Engineer: Which surface does the binder cover? The target is a GFA family protein from Mesorhizobium, possibly just one domain of it, and the binder is a nanobody.

The target sequence is MAHDPIDTLGKATRHNMLVKAECSCGNVRYCRSADLMMVYGGGADPLKLKFDCSRCKPQITITLLEVHPEHLPKRLMIHKPMKIDGKIHWTTERFRG

The starting nanobody is QVQLQESGGGTVQPGGSLKLSCSAAPERADSLENMGWFRQAPGQEREFVAGIELSFGSPYYADSVKGRFTISRDNAMNAVYLQMNSVKAEDTAVYYCAASEEKTGLDYLEDVDYWGQGTQVTVSS

Predicted structure:
Amino acid sequence: MAHDPIDTLGKATRHNMLVKAECSCGNVRYCRSADLMMVYGGGADPLKLKFDCSRCKPQITITLLEVHPEHLPKRLMIHKPMKIDGKIHWTTERFRG
Amino acid sequence: QVQLQESGGGTVQPGGSLKLSCSAAPERADSLENMGWFRQAPGQEREFVAGIELSFGSPYYADSVKGRFTISRDNAMNAVYLQMNSVKAEDTAVYYCAASEEKTGLDYLEDVDYWGQGTQVTVSS
């Protein structure tokens, strides 16, 4: 079957994908594509998103993941962005599926 | 060994506000991945209240305090704060600062590596 490129947050959201952002310092962030889409827009390329890390200069590797519980970390935390008054604020929640 | 110092406990009226603080000893604070608070009312099990991931500054909350409490971090001082607003009688408890070196979170008792001594919060008329 031919590869269907998932090059927008809209497409990633339709496939219920997570976005994993891994900093070179070892810090990792998992986000729901739908949550990112609400902030960055459905046309944004998930692999070109910018993530800040307070501990290092950002060398960020971004990966799109399907939700398969057996392939995700046990006790996964989901990072959720929210735009409030033009500023992006982050919260975290336990991933439940 | 990380040492946690709490402050800010006291008595507050229902509907009022109180701010708790907790700081970690500076030479070992960079090993911590999560900090936050648990609380224990008389006759109850210690329960999670709020936590924050120190790498990202991203907070998470027990359902019972969402919208009323805000946890925040002071990057310069390796300190975390719990702003308690719209307090209720059921918020009366000893509040314990908690910290973990694990990235998996702080919302379970078994995840906590270090505890503070606790500070009393009493909500009364």

Analyst: It covers several strands and their neighbouring loops, where the target presents Arg55, Arg75 and Arg94 along with Asn27, Met77, His79 and the stretch from Trp90 to Thr92. Numbering is sequential along each chain and follows no antibody scheme. All the structures and binding outcomes here are computed predictions, not measurements.

Engineer: What does Asp107Glu do in the nanobody's CDR3?

Analyst: Predicted binding is reduced. Asp107 forms a salt bridge with the target's Arg94, whereas the glutamate design has no reliable pose. The charge is the same, so the extra length may be what suits this spot poorly.

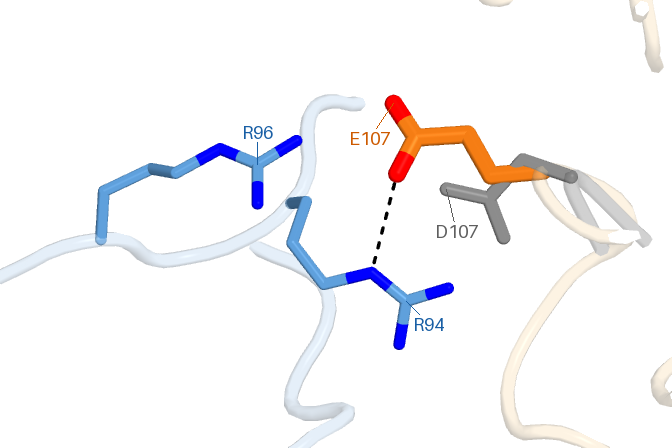
Asp107Glu is shown near the target's Arg94 and Arg96, with the old side chain gray, the new one orange and target residues blue. Each close-up shows one of several predicted models, with close polar atoms joined by dashes; the text counts only contacts that most of the models share.

Engineer: What about Ser58Asn in CDR2 with Glu110Ala in CDR3?

Analyst: That design ranks lower than the start. Ser58 rests against the target's Trp90 and Thr91 and hydrogen-bonds to Thr92, while Glu110 pairs with the target's Arg75. Asparagine is bulkier and alanine has no charge, so either could be responsible. The new placement is too uncertain to tell.

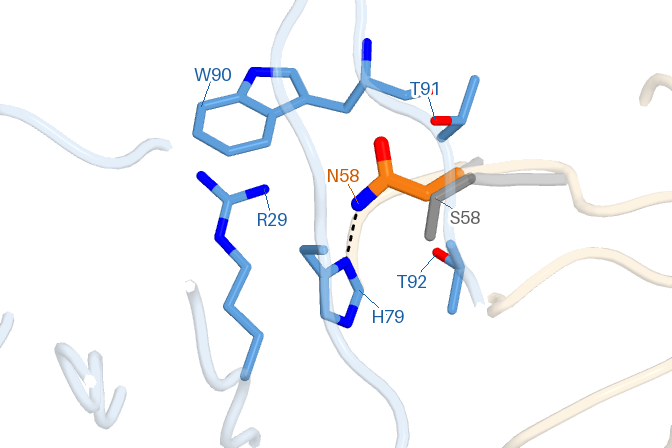
Ser58Asn is shown with the target's Arg29, His79, Trp90, Thr91 and Thr92.

Engineer: How does Tyr60Ile fare in CDR2?

Analyst: It is predicted to be harmful. The tyrosine ring lies against the target's Met77 and Thr92. No dependable complex emerges with isoleucine, which is hydrophobic but probably lacks the reach and flat face to cover the same patch.

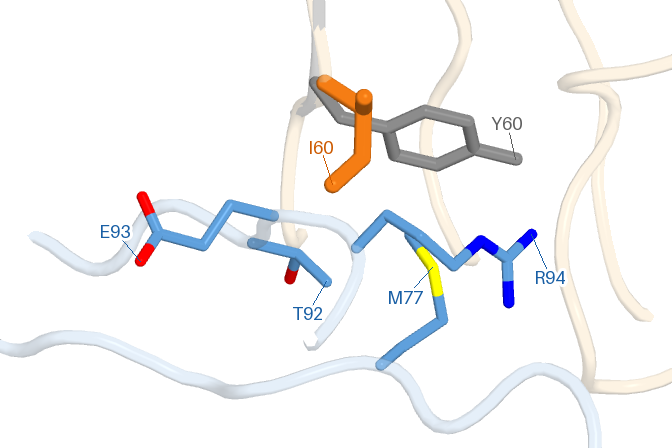
Tyr60Ile is laid onto the earlier design's pose beside the target's Met77, Thr92, Glu93 and Arg94.

Engineer: And Thr104Asn with Asp107Tyr, both in CDR3?

Analyst: Predicted affinity falls. Both original residues hold the target's Arg94, Thr104 through a backbone hydrogen bond and Asp107 through its charge. Tyrosine cannot make that salt bridge, a plausible cost, but the pose is unresolved and the asparagine may contribute too.

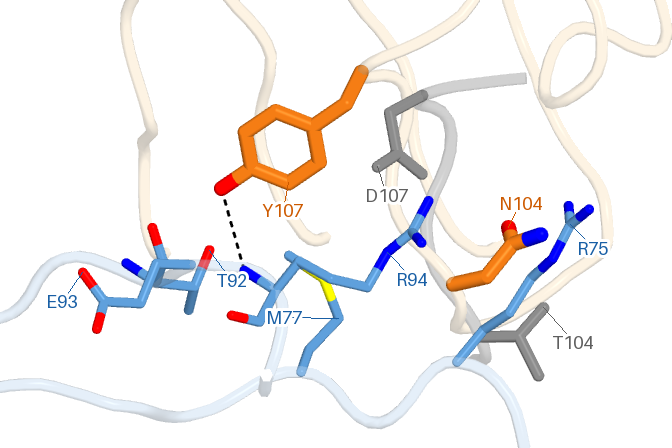
Asp107Tyr and Thr104Asn appear with the target's Arg75, Met77, Thr92, Glu93 and Arg94.

Engineer: Suppose Glu33Gly in CDR1 comes with Glu53Gly in CDR2.

Analyst: Predicted binding is weaker. Glu33 makes a salt bridge with the target's Arg55, and Glu53 hydrogen-bonds to the target's His79 and Thr92. Glycine removes both side chains and may loosen the loops as well. The design finds no clear position on the target.

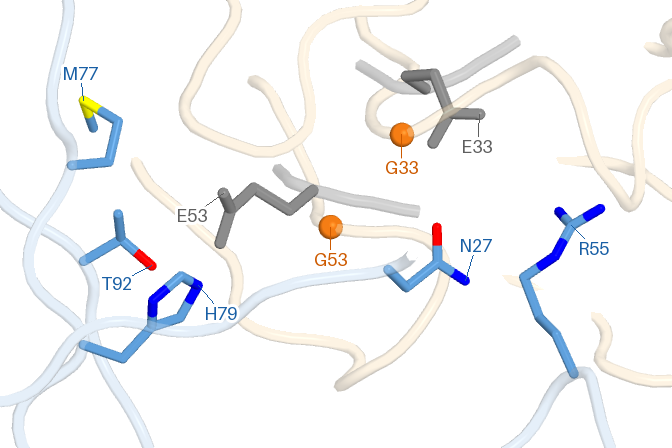
Glu53Gly and Glu33Gly are drawn with the target's Asn27, Arg55, Met77, His79 and Thr92.

Engineer: What happens with Tyr108Trp in CDR3?

Analyst: It ranks lower. Tyr108 packs against the target's Arg75, as aromatic rings often do with arginine. Tryptophan could do so in principle, but its placement is uncertain here, and the larger ring may fit less easily.

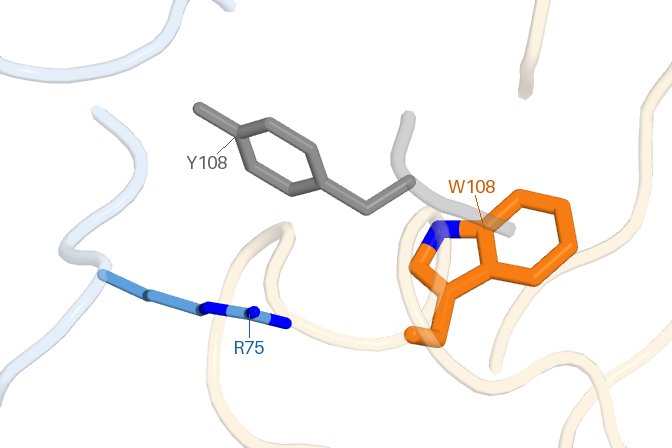
Tyr108Trp is overlaid on the earlier design's pose next to the target's Arg75.

Engineer: What about Glu33Leu together with Asp107Ser?

Analyst: Predicted binding is reduced, so the start remains the running best. These acids pair with the target's Arg55 and Arg94, respectively, and neither replacement is charged. Giving up those salt bridges could explain why no convincing pose appears, though their shares cannot be separated.

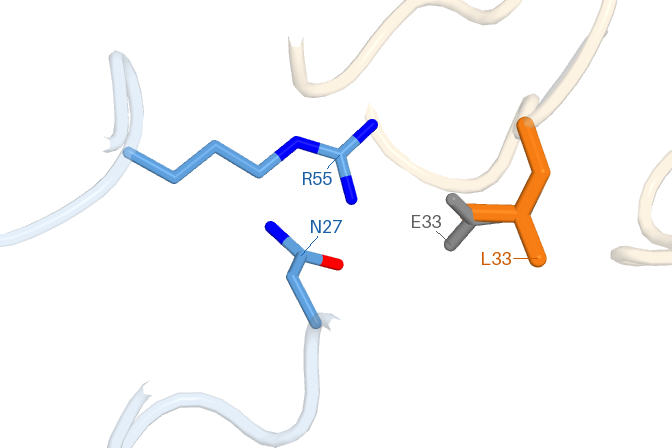
Glu33Leu is laid onto the earlier design's pose with the target's Asn27 and Arg55.

Engineer: How about Asp30Gln in CDR1 with Pro59Thr in CDR2?

Analyst: Predicted binding is greatly improved, and this becomes the running best. Asp30 only grazes the target's Arg55, whereas Gln30 makes a backbone hydrogen bond to it. Pro59 packs on the target's Thr91 and pairs backbone to backbone with Thr92. Thr59 gives up that packing but extends the pairing to the target's Trp90, plausibly because it has the backbone NH that proline lacks.

Nearby, the binder's Ser55 gains backbone pairing with the target's Ser54, and the binder's Phe56 reaches Cys53. Phe56 and Glu53 lose their contacts with the target's His79. Neither substitution can take the credit alone.

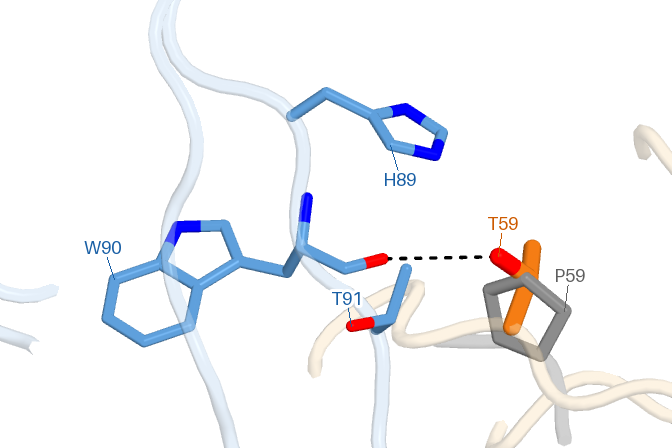
Pro59Thr is shown beside the target's His89, Trp90 and Thr91.

Engineer: From that design, what do Phe56His and Tyr60Phe do in CDR2?

Analyst: Predicted affinity falls sharply. Phe56 lies across the target's Asn27, Val28, Arg29 and Cys53, and Tyr60 covers the target's Met77 and Thr92. Histidine is smaller and more polar, while phenylalanine drops the tyrosine hydroxyl. With no trustworthy pose, I can only infer that at least one ring needs more than aromatic character.

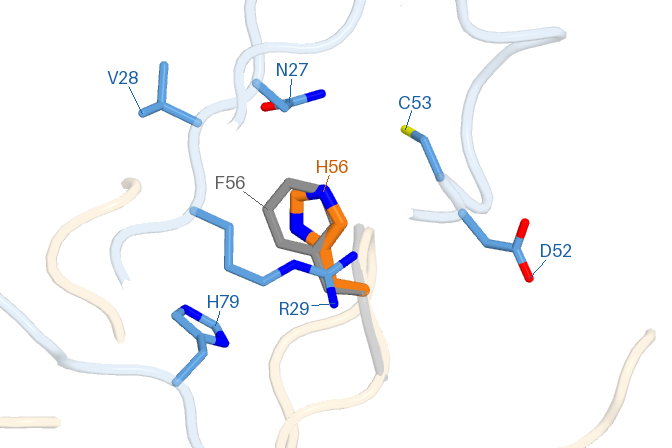
Phe56His is overlaid on the earlier design's pose among the target's Asn27, Val28, Arg29, Asp52, Cys53 and His79.

Engineer: And Ser55Met, also in CDR2?

Analyst: It is predicted to be very harmful. The binder's Ser55 touches and hydrogen-bonds to the target's Asn27, with its backbone bonded to the target's Ser54. Methionine yields no settled complex, perhaps because its long side chain cannot fit where the backbones come so close.

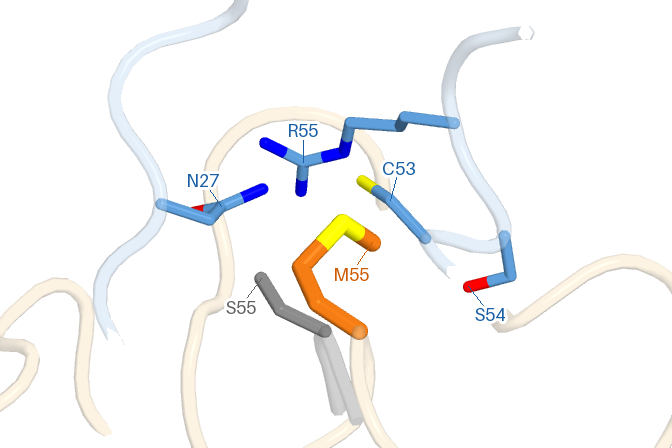
Ser55Met appears with the target's Asn27, Cys53, Ser54 and Arg55.

Engineer: What about Leu54Arg, one position earlier?

Analyst: That ranks far lower. The binder's Leu54 only brushes the target's Ser54 and Arg55, so lost contacts explain little. A positive charge beside that arginine may be repelled, or the loop may need leucine for its shape. The pose is too doubtful to decide.

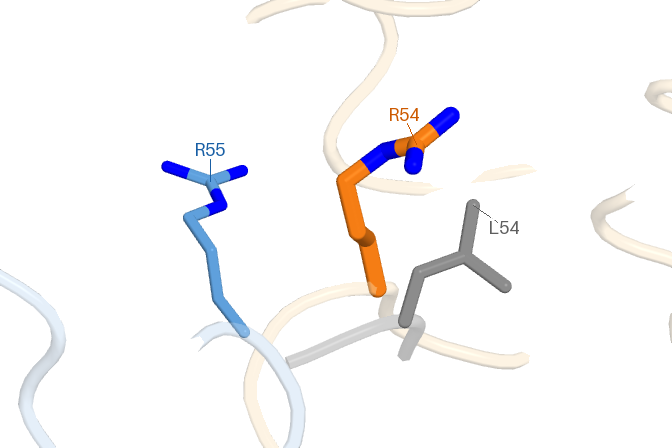
Leu54Arg is drawn next to the target's Arg55.

Engineer: How does Ser55Ile do with Gly105Gln in CDR3?

Analyst: Predicted binding is much weaker. Isoleucine puts a branched side chain where serine nestles against the target's Asn27 and Ser54. Glutamine adds bulk where Gly105 just skims the target's Arg94. Crowding at either site is plausible, but there is no firm pose to show it.

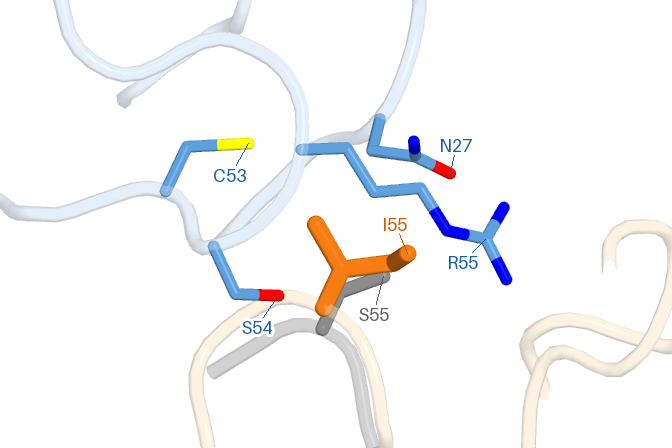
Ser55Ile is shown with the target's Asn27, Cys53, Ser54 and Arg55.

Engineer: And Ser55Ala by itself?

Analyst: Predicted affinity rises, making this the running best. Alanine gives up the hydrogen bond to the target's Asn27, but packs on Asn27 and Arg55 and keeps the backbone bonds to Ser54. Taken with methionine and isoleucine, this suggests that small size matters more than the hydroxyl. Elsewhere, the binder's Glu53 settles against the target's His79, while its Gln30 loses the bond to the target's Arg55 and its Lys103 sits near that like charge.

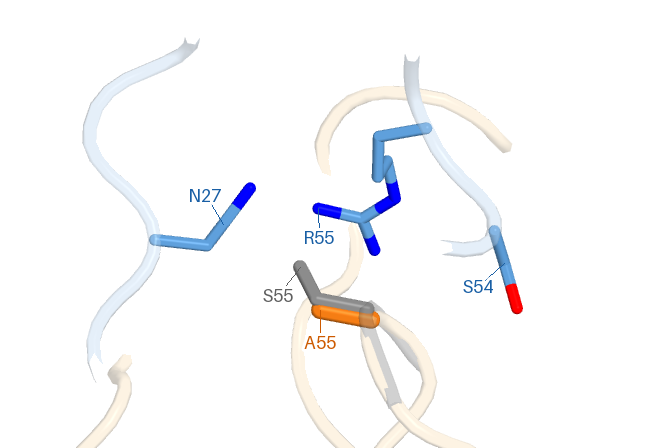
Ser55Ala appears beside the target's Asn27, Ser54 and Arg55.

Engineer: What follows from Gly57Leu with Ser58Asn in CDR2?

Analyst: Predicted binding is greatly reduced, and no credible pose remains. Gly57 has only a glancing contact with the target's Trp90. Ser58 now hydrogen-bonds to the target's His79 and fits against Trp90, Thr91 and Thr92. This stretch may need small residues, although Ser58Asn again comes with a second substitution.

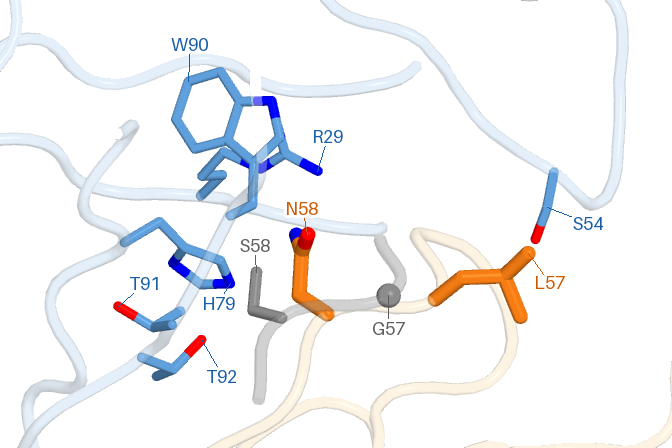
Ser58Asn and Gly57Leu are drawn with the target's Arg29, Ser54, His79, Trp90, Thr91 and Thr92.

Engineer: What about Asn34His in CDR1 with Thr104Tyr in CDR3?

Analyst: The pair is predicted to be helpful and becomes the running best. Asn34 has no lasting target contact, and His34 only just reaches the target's Met77. Tyr104 trades threonine's hydrogen bond to the target's Arg75 for packing against it, and keeps the backbone bond to Arg94. The binder's Lys103 loses its hydrogen bond to the target's Asn27. A ring against arginine is an appealing explanation, but histidine may share the credit.

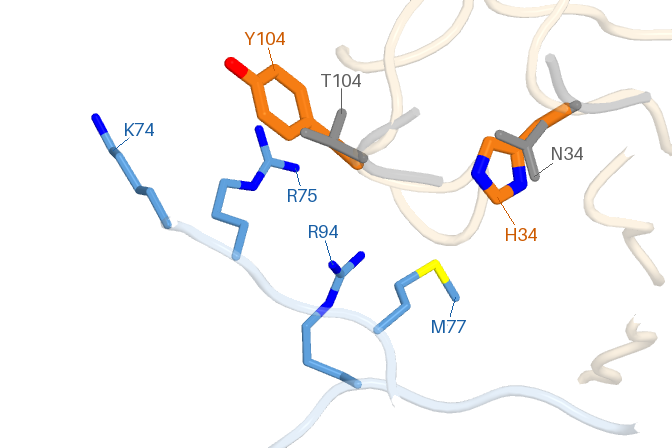
Thr104Tyr and Asn34His are shown with the target's Lys74, Arg75, Met77 and Arg94.

Engineer: What does Glu33Leu do alone on that design?

Analyst: Predicted affinity drops steeply. Leucine cannot replace the salt bridge from Glu33 to the target's Arg55, and the binder's placement becomes uncertain. This time the substitution is isolated, which supports the inference that the position needs its acid.

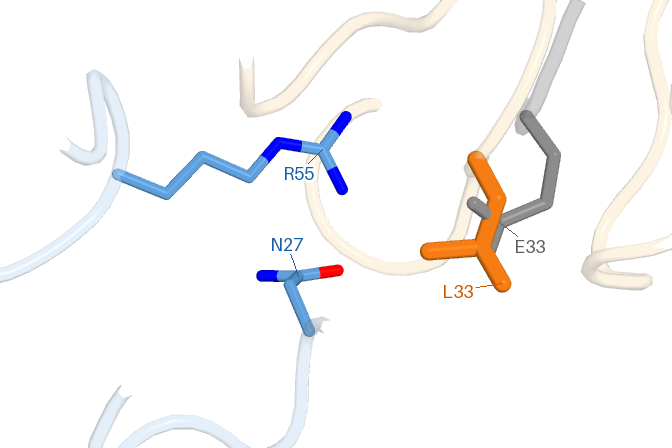
Glu33Leu appears with the target's Asn27 and Arg55.

Engineer: And Gln30Ser in CDR1 with Glu101Val in CDR3?

Analyst: Predicted binding is essentially unchanged, and the running best stays. Gln30 by now makes only faint contact with the target's Arg55, and Ser30 has no steady contact. Neither glutamate nor valine at 101 engages the target consistently, so both positions seem peripheral.

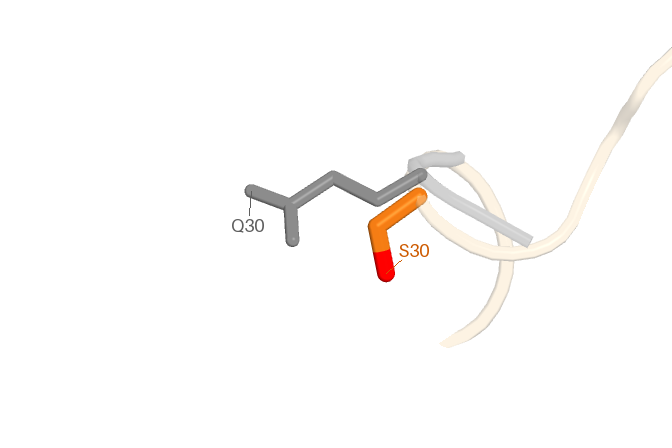
Gln30Ser is shown with no target residue near enough to draw.

Engineer: How about Gln30Asp with Gly105Phe?

Analyst: The design ranks far lower. Asp30, like glutamine, scarcely meets the target's Arg55. Gly105 skims the target's Met77 and Arg94, whereas Phe105 packs on both and on Thr92 and Glu93. But the binder's Tyr60 loses the target's Met77, Tyr104 loses its backbone bond to Arg94, and framework Arg73 loses a hydrogen bond to the target's Ser54. Despite added contacts elsewhere, the ring may displace better ones, though a cost from Asp30 is possible.

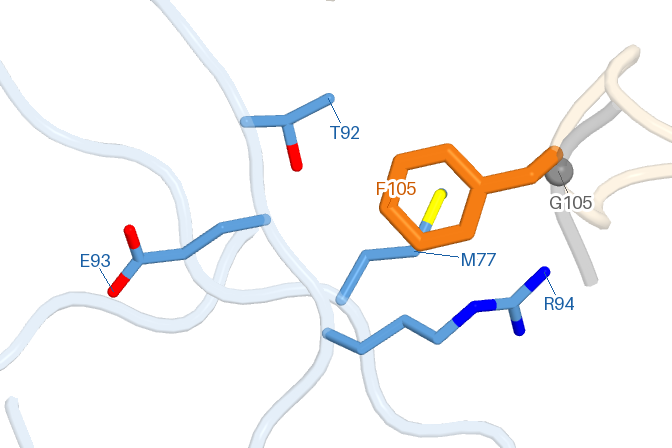
Gly105Phe is drawn with the target's Met77, Thr92, Glu93 and Arg94.

Engineer: What about Leu54Phe with Gly105Arg?

Analyst: Predicted binding is far weaker. Phe54 turns leucine's light touch into a backbone hydrogen bond with the target's Ser54. Unlike glycine, Arg105 packs on the target's Met77 and Thr92 and bonds to the Thr92 backbone, but it brings positive charge close to Arg94. The binder's Tyr60 again loses the target's Met77, Ala55 loses its packing on Arg55, and Ser58 its packing on His79. Bulk at 105 is a recurring suspect, though never changed alone.

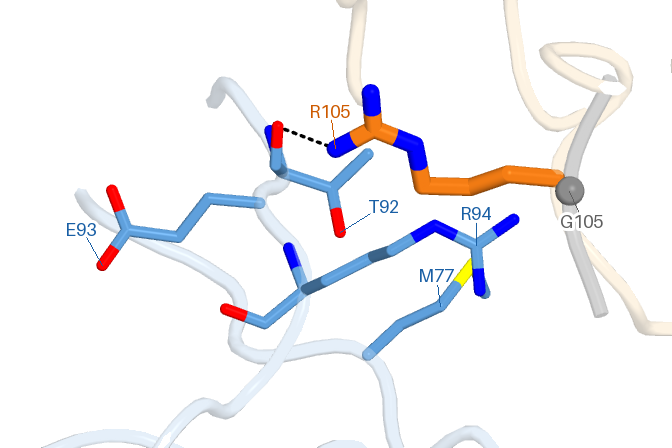
Gly105Arg is shown with the target's Met77, Thr92, Glu93 and Arg94.

Engineer: Which design is best overall?

Analyst: The one carrying Asp30Gln, Asn34His, Ser55Ala, Pro59Thr and Thr104Tyr. It ranks far higher than the start, and its interface is predicted with confidence.

Its sequence is QVQLQESGGGTVQPGGSLKLSCSAAPERAQSLEHMGWFRQAPGQEREFVAGIELAFGSTYYADSVKGRFTISRDNAMNAVYLQMNSVKAEDTAVYYCAASEEKYGLDYLEDVDYWGQGTQVTVSS

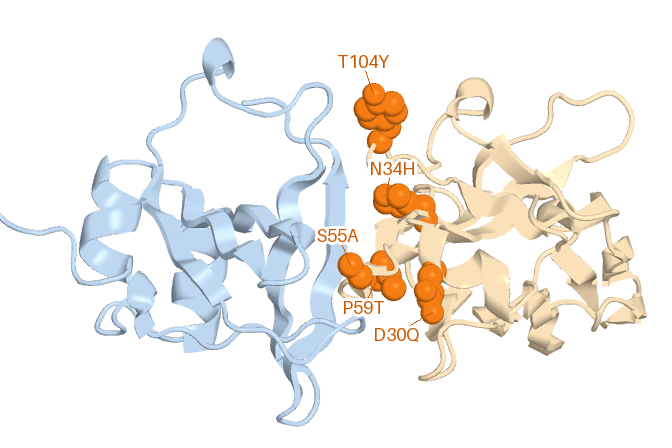
The whole final complex is shown with the target pale blue, the binder pale orange and side chains that differ from the start as orange spheres.

Engineer: So what does this target want from a binder?

Analyst: The predictions favor acids facing its arginines: binder Glu33 for Arg55, Asp107 for Arg94 and Asp111 for Arg75, with Tyr104 also packed on Arg75. In CDR2, they favor a small residue at 55, best as alanine, and Phe56 over the target's Asn27 to Arg29. They also favor Ser58 by the target's His79, Thr59 pairing its backbone with the target's Trp90 and Thr92, and Tyr60 on the target's Met77.

They disfavor removing the charge at binder position 33, lengthening Asp107, enlarging position 55, placing arginine at 54, and swapping Tyr60 for isoleucine or Tyr108 for tryptophan. Bulk at 57, 58 and 105 also looks unfavorable, though that evidence comes only from paired substitutions. Extra contacts do not ensure stronger predicted binding when existing ones are lost to make room.